Scientist: The target is a DUF3168 domain-containing protein from Nitrobacteraceae, with this sequence: MTIVDPSALLQARVVNLLKQAGTVAGDRIFSPVPSNPKFPYVSVGNIQIISEKVECLEGAEIFLTLDGWSRENSKLEIHQLGAQITAALDDADLSDGQVTVNSCLLESTVYLDDPDGKTRHAVLTFHILTD

The starting binder is this antibody Fv: VH: EVQLVQSGAEVKKPGASVKVSCKASGYDAGDANMHWVRQAPGQGLEWMGRINLLSGGANYAQKFQGRVTMTRDTSISTAYMELSRLRSDDTAVYYCARTKLDYWGQGTLVTVSS VL: QSVLTQPPSVSEAPRQRVTISCSGSSSNIGSNGVHWYQQLPGKAPKLLIYYYMFRLAGVSDRFSGSKSGTSASLAISGLQSEDEADYYCAARIGNSPGRVFGGGTKLTVL

Modelled complex:
């Protein structure tokens, strides 16, 4: 029996939690992002496993990046979206029957404007500890 | 419709230990984190720690490190908080609350007196 | 001494508006969400507002929250006698599941 890839299970769980949260992005939680997506939306980014103890029963460190995207003149929508993503995932239960997640905590949030002057971007990084 | 039901009030002497239970019912399956918060009479809320009910991994506030143990029995959907070497200033109502502290148990009064 | 600072009490007349402040630091409110709880006498705390602006389902729209930098506010409009309670702000600290609570604010409706 091959062990199920925890990255895929974590990603699916995150997508489901974000949709259930009912953010301003609605069901527009993408991986990968389609052509010409409607705004606002969330893209599920890289999953980075960082732990020299991956072989150890005491778990792995995982960094998950989420990107929020908005095209409103003011920054209110992108900040609302960032707060909603945080509310859905910070200290959230990401465990299922195949992957045990001890914690999922917001590590950082960065708000950026894209060079086009129209697109607002939020980069959220979550620190996840698995067993 | 989530319900967290805690064990009844307890009276203890200094130096003893107390173990408070918190049973989850309703739709709480899949919510793996349980927090414990206490409130001394006339005082504010104080976070004690949390336990992941699936992994058993726990994190404690530094103030309680070495005196508190949080455990669980997944077969009966119950979390436990045990506080040892009780002293009179441990008299408080002890609450369990789920992951986002959005649902709380009814509280368990623990009185420590000689 | 609480890490999150709230006024110990506030009061206001019925049907008026009151604001309860919560001051923290960059390591809690500045980096994380702020949550607001109402505690009626003899009852467990009840979550009203999470992540500074979102009302929990079933909470009246008379309650609202906001954040600016390392400070947050709970506003209650159309004050009613049943709003008399203790109100607590709370936040997560750093990269841990730990929480801090404010010292609490007693609201009196005169």

Where does it sit?

Colleague: Across a target helix around Ala87, the acidic loop that follows it, and a strand running from Asn102 to Glu107. Numbering is sequential along each chain, not by an antibody scheme. All the structures and binding changes here are computed, and none is confirmed by measurement.

Scientist: Would you expect VH R50L to destabilise the complex?

Colleague: Yes, it is predicted to be greatly destabilised. Arg50, in CDR-H2, hydrogen-bonds to the backbone of target Asn102. Leucine cannot donate that bond, which may be why the variant has no reliable placement on the target.

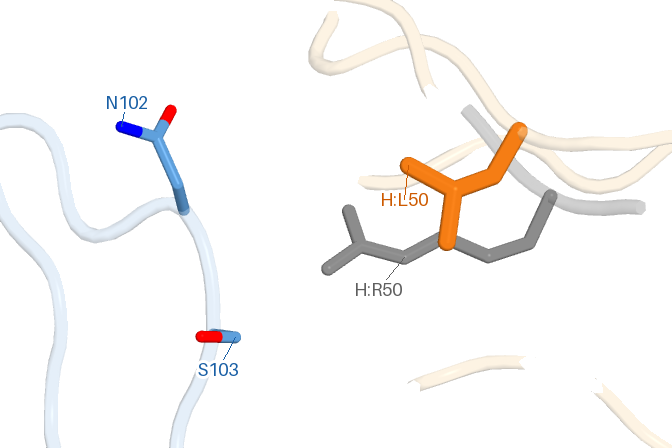
VH R50L near target Asn102 and Ser103, with the old side chain gray, the new one orange and target residues blue. Throughout, dashed lines are the polar contacts of just the one model drawn; the discussion ignores those that don't recur across predictions.

Scientist: Does VH L54Y make the binder stickier?

Colleague: No, it is predicted to be less sticky. Leu54, also in CDR-H2, only grazes target Ser95 and Thr100. A bulky ring may be awkward beside that loop, but the modelled arrangement is too uncertain to tell.

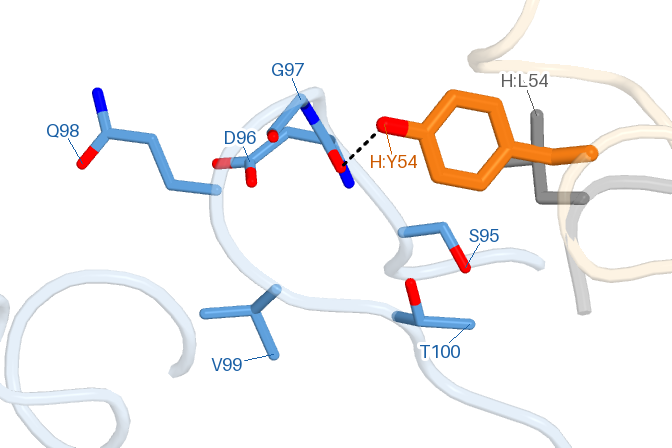
VH L54Y beside the target stretch from Ser95 to Thr100.

Scientist: I'm worried VH S55T+G57K might wreck binding. Should I be?

Colleague: Yes, binding is predicted to worsen sharply. In CDR-H2, Ser55 hydrogen-bonds to target Asn102, and Gly57 lies at that residue's edge. Both mutations add bulk, but with no dependable model of this complex, I can't divide the blame.

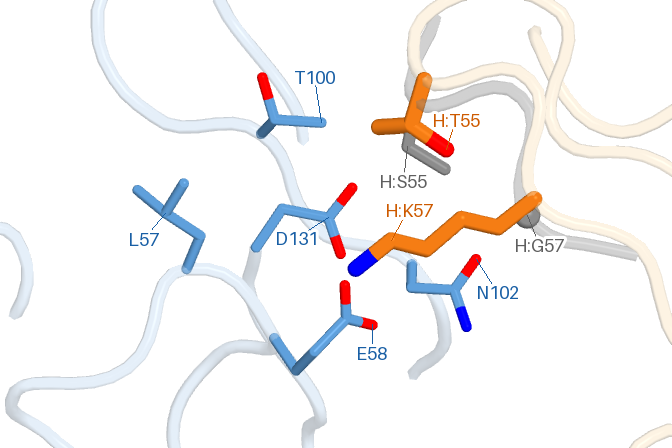
VH S55T+G57K laid onto the earlier design's pose, near target Thr100, Asn102 and Asp131.

Scientist: Does VH D31Y make the association less stable?

Colleague: No, it is predicted to become more stable, and this is now the best design so far. Old and new side chains at this CDR-H1 position both just brush target Asp93, so contacts don't explain the gain. Removing a negative charge near an acidic loop plausibly eases repulsion.

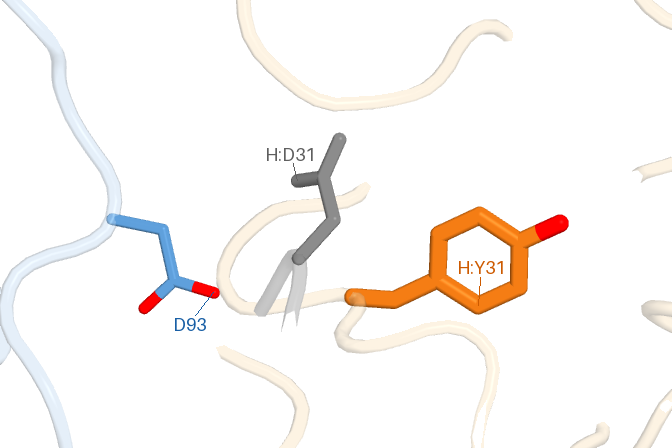
VH D31Y beside target Asp93.

Scientist: Would you expect VL Y51M to destabilise that design's complex?

Colleague: Yes, a large destabilisation is likely. Tyr51, in CDR-L2, lies against target Thr86, Ala87 and Asp90 and hydrogen-bonds to Asp90. Methionine still covers the helix and reaches Ala83, but it loses Asp90, while VL Tyr52 leaves Ala83. I infer that this spot needs a polar tip as well as a nonpolar surface.

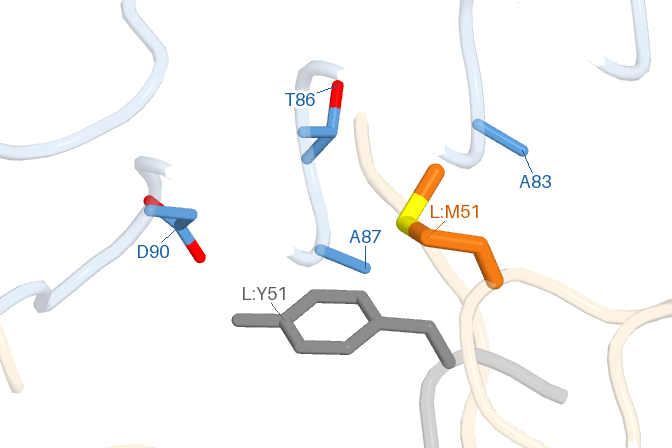
VL Y51M against target Ala83, Thr86, Ala87 and Asp90.

Scientist: Does VH K100M make the binder stickier?

Colleague: No, far less sticky in the prediction. Lys100, in CDR-H3, hydrogen-bonds to the backbone of target Ala87, near the helix's end, where exposed carbonyls suit a positive charge. Methionine has similar length but neither charge nor a donor group, and no convincing bound arrangement emerges.

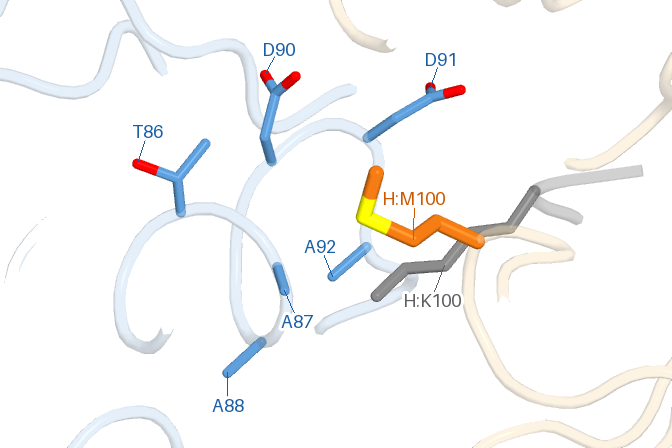
VH K100M near target Ala87, Ala88 and Asp90.

Scientist: Should I worry that VH L54M + VL R99L might wreck binding?

Colleague: Binding is predicted to worsen, yes. VH Met54 makes closer contact with target Ser95, but VL Leu99, in CDR-L3, gives up the arginine's salt bridge to target Asp91. VH Ser55 also loses a hydrogen bond to target Asp131. The missing bridge is a plausible cause, though this pair doesn't isolate it.

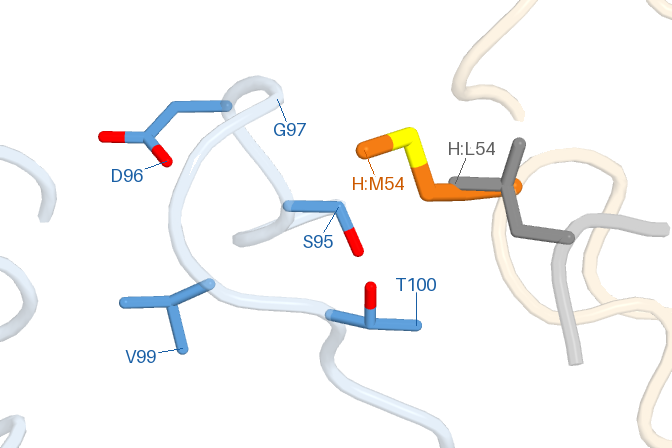
VH L54M near target Ser95, Gly97 and Thr100.

Scientist: Does VL F54R+P97L make the association less stable?

Colleague: Yes, much less stable by prediction, with no trustworthy docking. Phe54, in CDR-L2, covers target Ala83, Gln84 and Ala87, while Pro97, in CDR-L3, only skims Leu105. A charged arginine seems ill suited to that alanine-rich helix face, but either mutation could contribute.

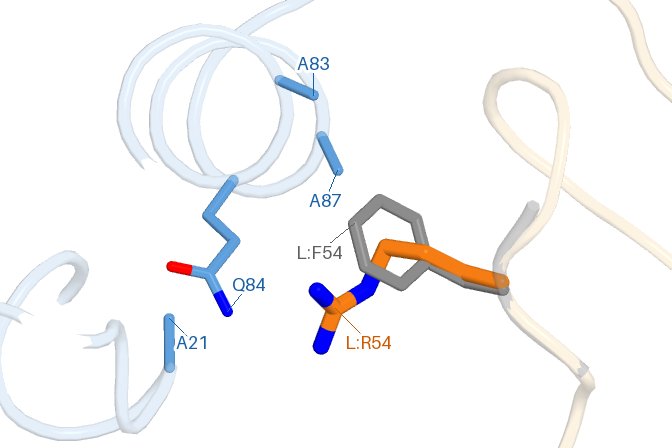
VL F54R laid onto the earlier design's pose, near target Ala83, Gln84 and Ala87.

Scientist: Would you expect VH G30L+L54S to destabilise the complex?

Colleague: No, it is likely stabilised, and both mutations join D31Y in the best design so far. Leu30, in CDR-H1, has no lasting target contact, where glycine grazed Asp93, and Ser54 only brushes target Thr100. However, VH Tyr31 now settles against target Ser95, Asp96 and Gly97, although VH Asn52 loses target Asn102. The benefit may be indirect, and neither mutation can claim it alone.

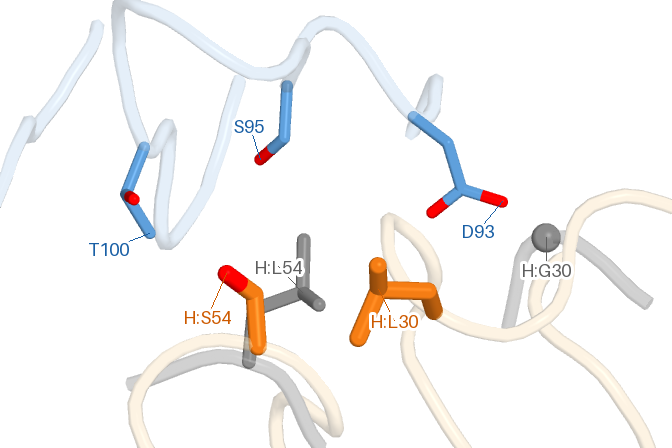
VH G30L+L54S near target Asp93, Ser95 and Thr100.

Scientist: Does VH T99Y + VL R99S make that binder stickier?

Colleague: No, it is predicted to be much less sticky. VH Thr99, in CDR-H3, nestles against target Asp91 and Asp93 and hydrogen-bonds to Asp93, whereas tyrosine hardly reaches Asp91. VL Ser99 loses the salt bridge to Asp91. VH Asn33 and His35 pick up bonds to Asp91, but Tyr31 slips off Asp96 and Gly97. Both mutations remove partners of the acidic loop, so either could be responsible.

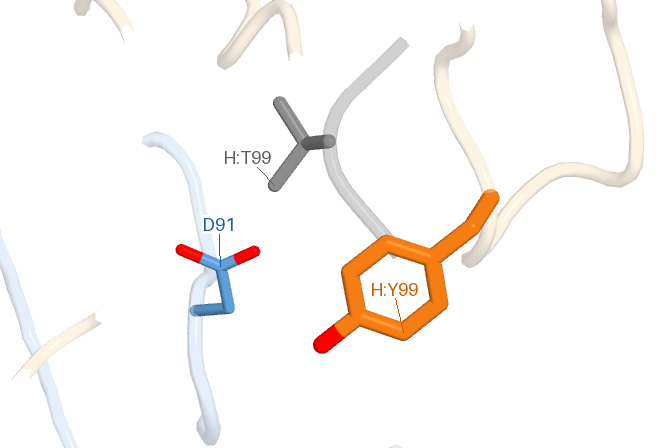
VH T99Y near target Asp91, with the old binder laid onto the new pose.

Scientist: I'm worried about binding with VH K100N. Should I be?

Colleague: Yes, it is predicted to weaken greatly. In the best design so far, Lys100 bonds to the backbone of target Ala87, Ala88 and Asp90 and rests against Ala92. Asparagine keeps only Ala87, and VH Asn33 loses its bonds to target Asp93. Taken with methionine, this suggests that length or polarity alone falls short, and that the site wants a long, charged donor.

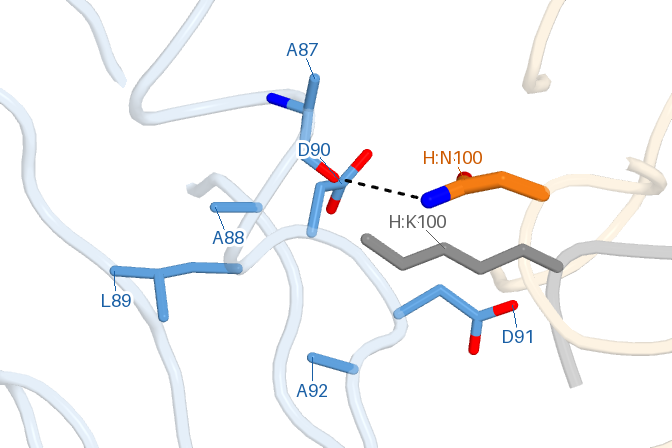
VH K100N beside the target stretch from Ala87 to Ala92.

Scientist: Does VH S54R make the association less stable?

Colleague: Yes, the computed association is less stable. Serine has little contact with target Thr100, whereas arginine hydrogen-bonds to it and to the backbone of Asp96 and Gly97. Those added contacts don't explain a loss. Perhaps immobilising and desolvating a large side chain here costs more than it returns, which would also fit tyrosine and methionine.

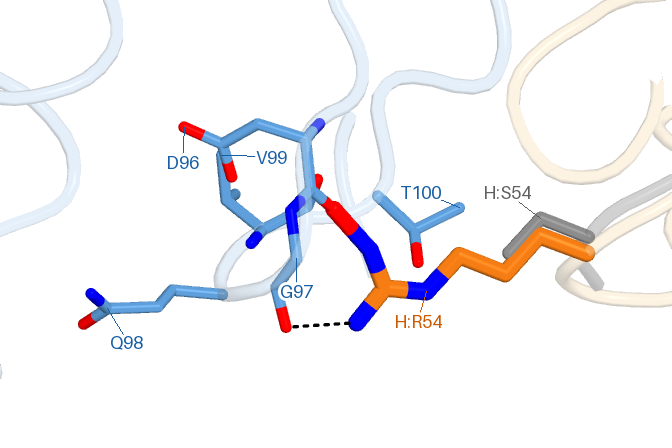
VH S54R beside target Asp96, Gly97 and Thr100.

Scientist: Would you expect VL P97V to destabilise the complex?

Colleague: No, the complex is likely stabilised, so Val97 is carried into the best design so far. Proline skims target Leu105, and valine lightly meets both Ser103 and Leu105, too little change to explain the gain. Releasing proline's backbone constraint may help CDR-L3 settle. Leucine would release it too, but F54R obscures its effect.

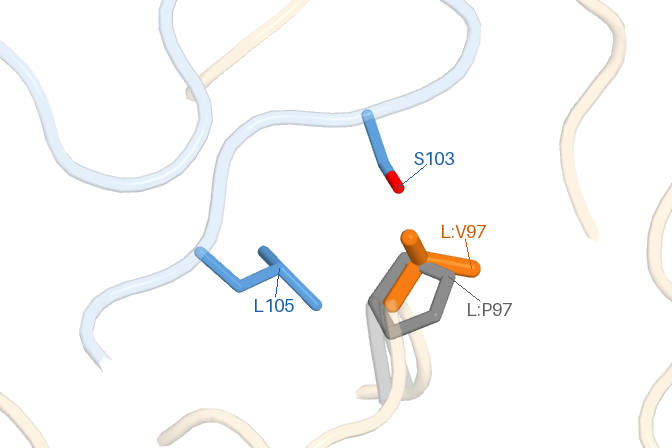
VL P97V near target Ser103 and Leu105.

Scientist: Does VH G57K on its own make this binder stickier?

Colleague: No, it is predicted to be about equally sticky, so Gly57 stays. Glycine has no steady contact here, and lysine forms a salt bridge with target Asp131. But VH Ser55 switches from Asp131 to target Asn102, and VH Arg50 loses its bond to the Asn102 side chain, so it looks like an even trade. That points to S55T, or the combination, in the earlier pair, although the background differs.

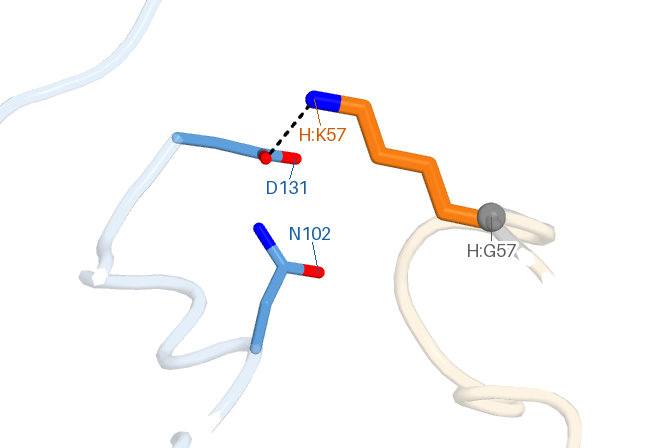
VH G57K near target Asn102 and Asp131.

Scientist: Should I worry that VL N95R might wreck binding?

Colleague: No, the prediction leaves binding about the same, and the mutation isn't kept. Asn95, in CDR-L3, sits loosely by target Leu105, Leu106 and Glu107. Arginine lies against Glu107 and forms a salt bridge, but such a pair at the rim may gain little over contact with water.

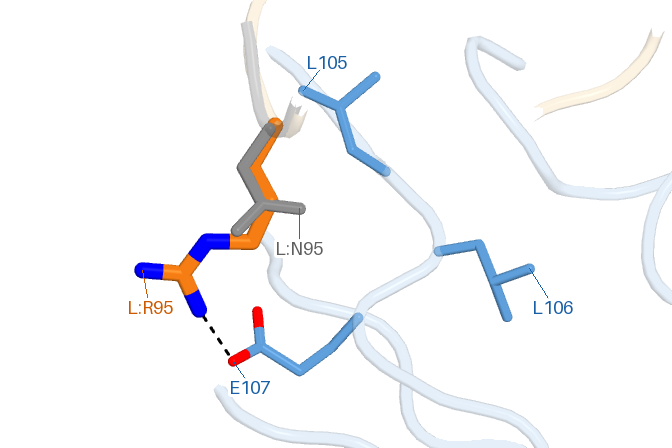
VL N95R beside target Leu105, Leu106 and Glu107.

Scientist: Does VH N52D make the association less stable?

Colleague: Yes, it is predicted to be far less stable. Asn52, in CDR-H2, hydrogen-bonds to the backbone of target Val101. Aspartate has almost the same shape but cannot donate to a carbonyl, and it only hovers near Thr100, Val101 and Asn102. VH Arg50 also loses the Asn102 side chain and VH Ser55 loses target Asp131, suggesting that the disruption spreads along the loop.

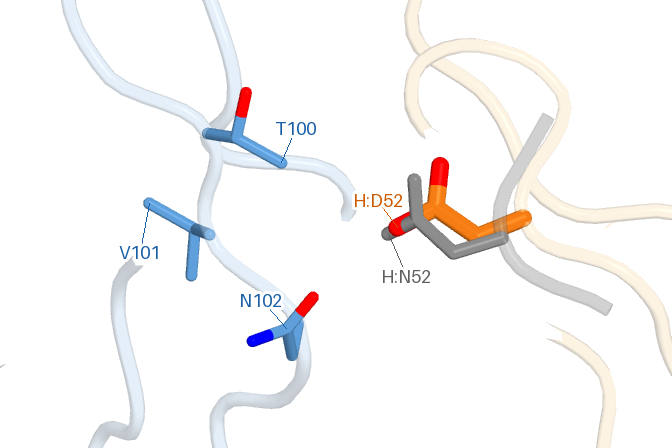
VH N52D beside target Thr100, Val101 and Asn102.

Scientist: Which design comes out best overall?

Colleague: The one with VH G30L+D31Y+L54S and VL P97V. It is predicted to bind far better than the start, with moderate confidence in the modelled interface. Its sequence is: VH: EVQLVQSGAEVKKPGASVKVSCKASGYDALYANMHWVRQAPGQGLEWMGRINLSSGGANYAQKFQGRVTMTRDTSISTAYMELSRLRSDDTAVYYCARTKLDYWGQGTLVTVSS VL: QSVLTQPPSVSEAPRQRVTISCSGSSSNIGSNGVHWYQQLPGKAPKLLIYYYMFRLAGVSDRFSGSKSGTSASLAISGLQSEDEADYYCAARIGNSVGRVFGGGTKLTVL

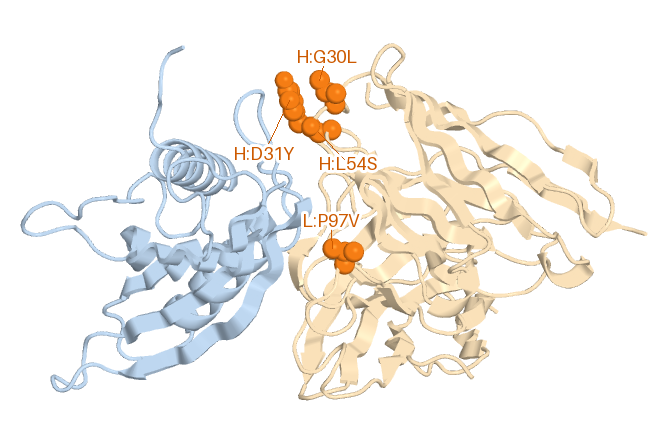
The whole final complex, with the target pale blue, the binder pale orange and side chains that differ from the start as orange spheres.

Scientist: So what does this target want from a binder?

Colleague: The predictions favor donors and positive charge facing its backbone and acidic loop. That means a long cation at VH Lys100 for the helix end, VH Arg50 for target Asn102, and a neutral amide at VH Asn52 for target Val101. VL Arg92 and Arg99 pair with target Asp90 and Asp91, and small, polar VH Thr99 meets Asp93, though none of these is varied alone.

On the helix they favor aromatic cover, from VL Tyr51 with its hydroxyl and probably VL Phe54. At the edges they favor tyrosine over aspartate at VH 31, valine at VL 97 and, tentatively, a small residue at VH 54. They argue against removing established donors, placing acids at VH 31 or 52, and adding bulk at VH 54. Extra salt bridges to target Glu107 or Asp131 bring no clear predicted benefit.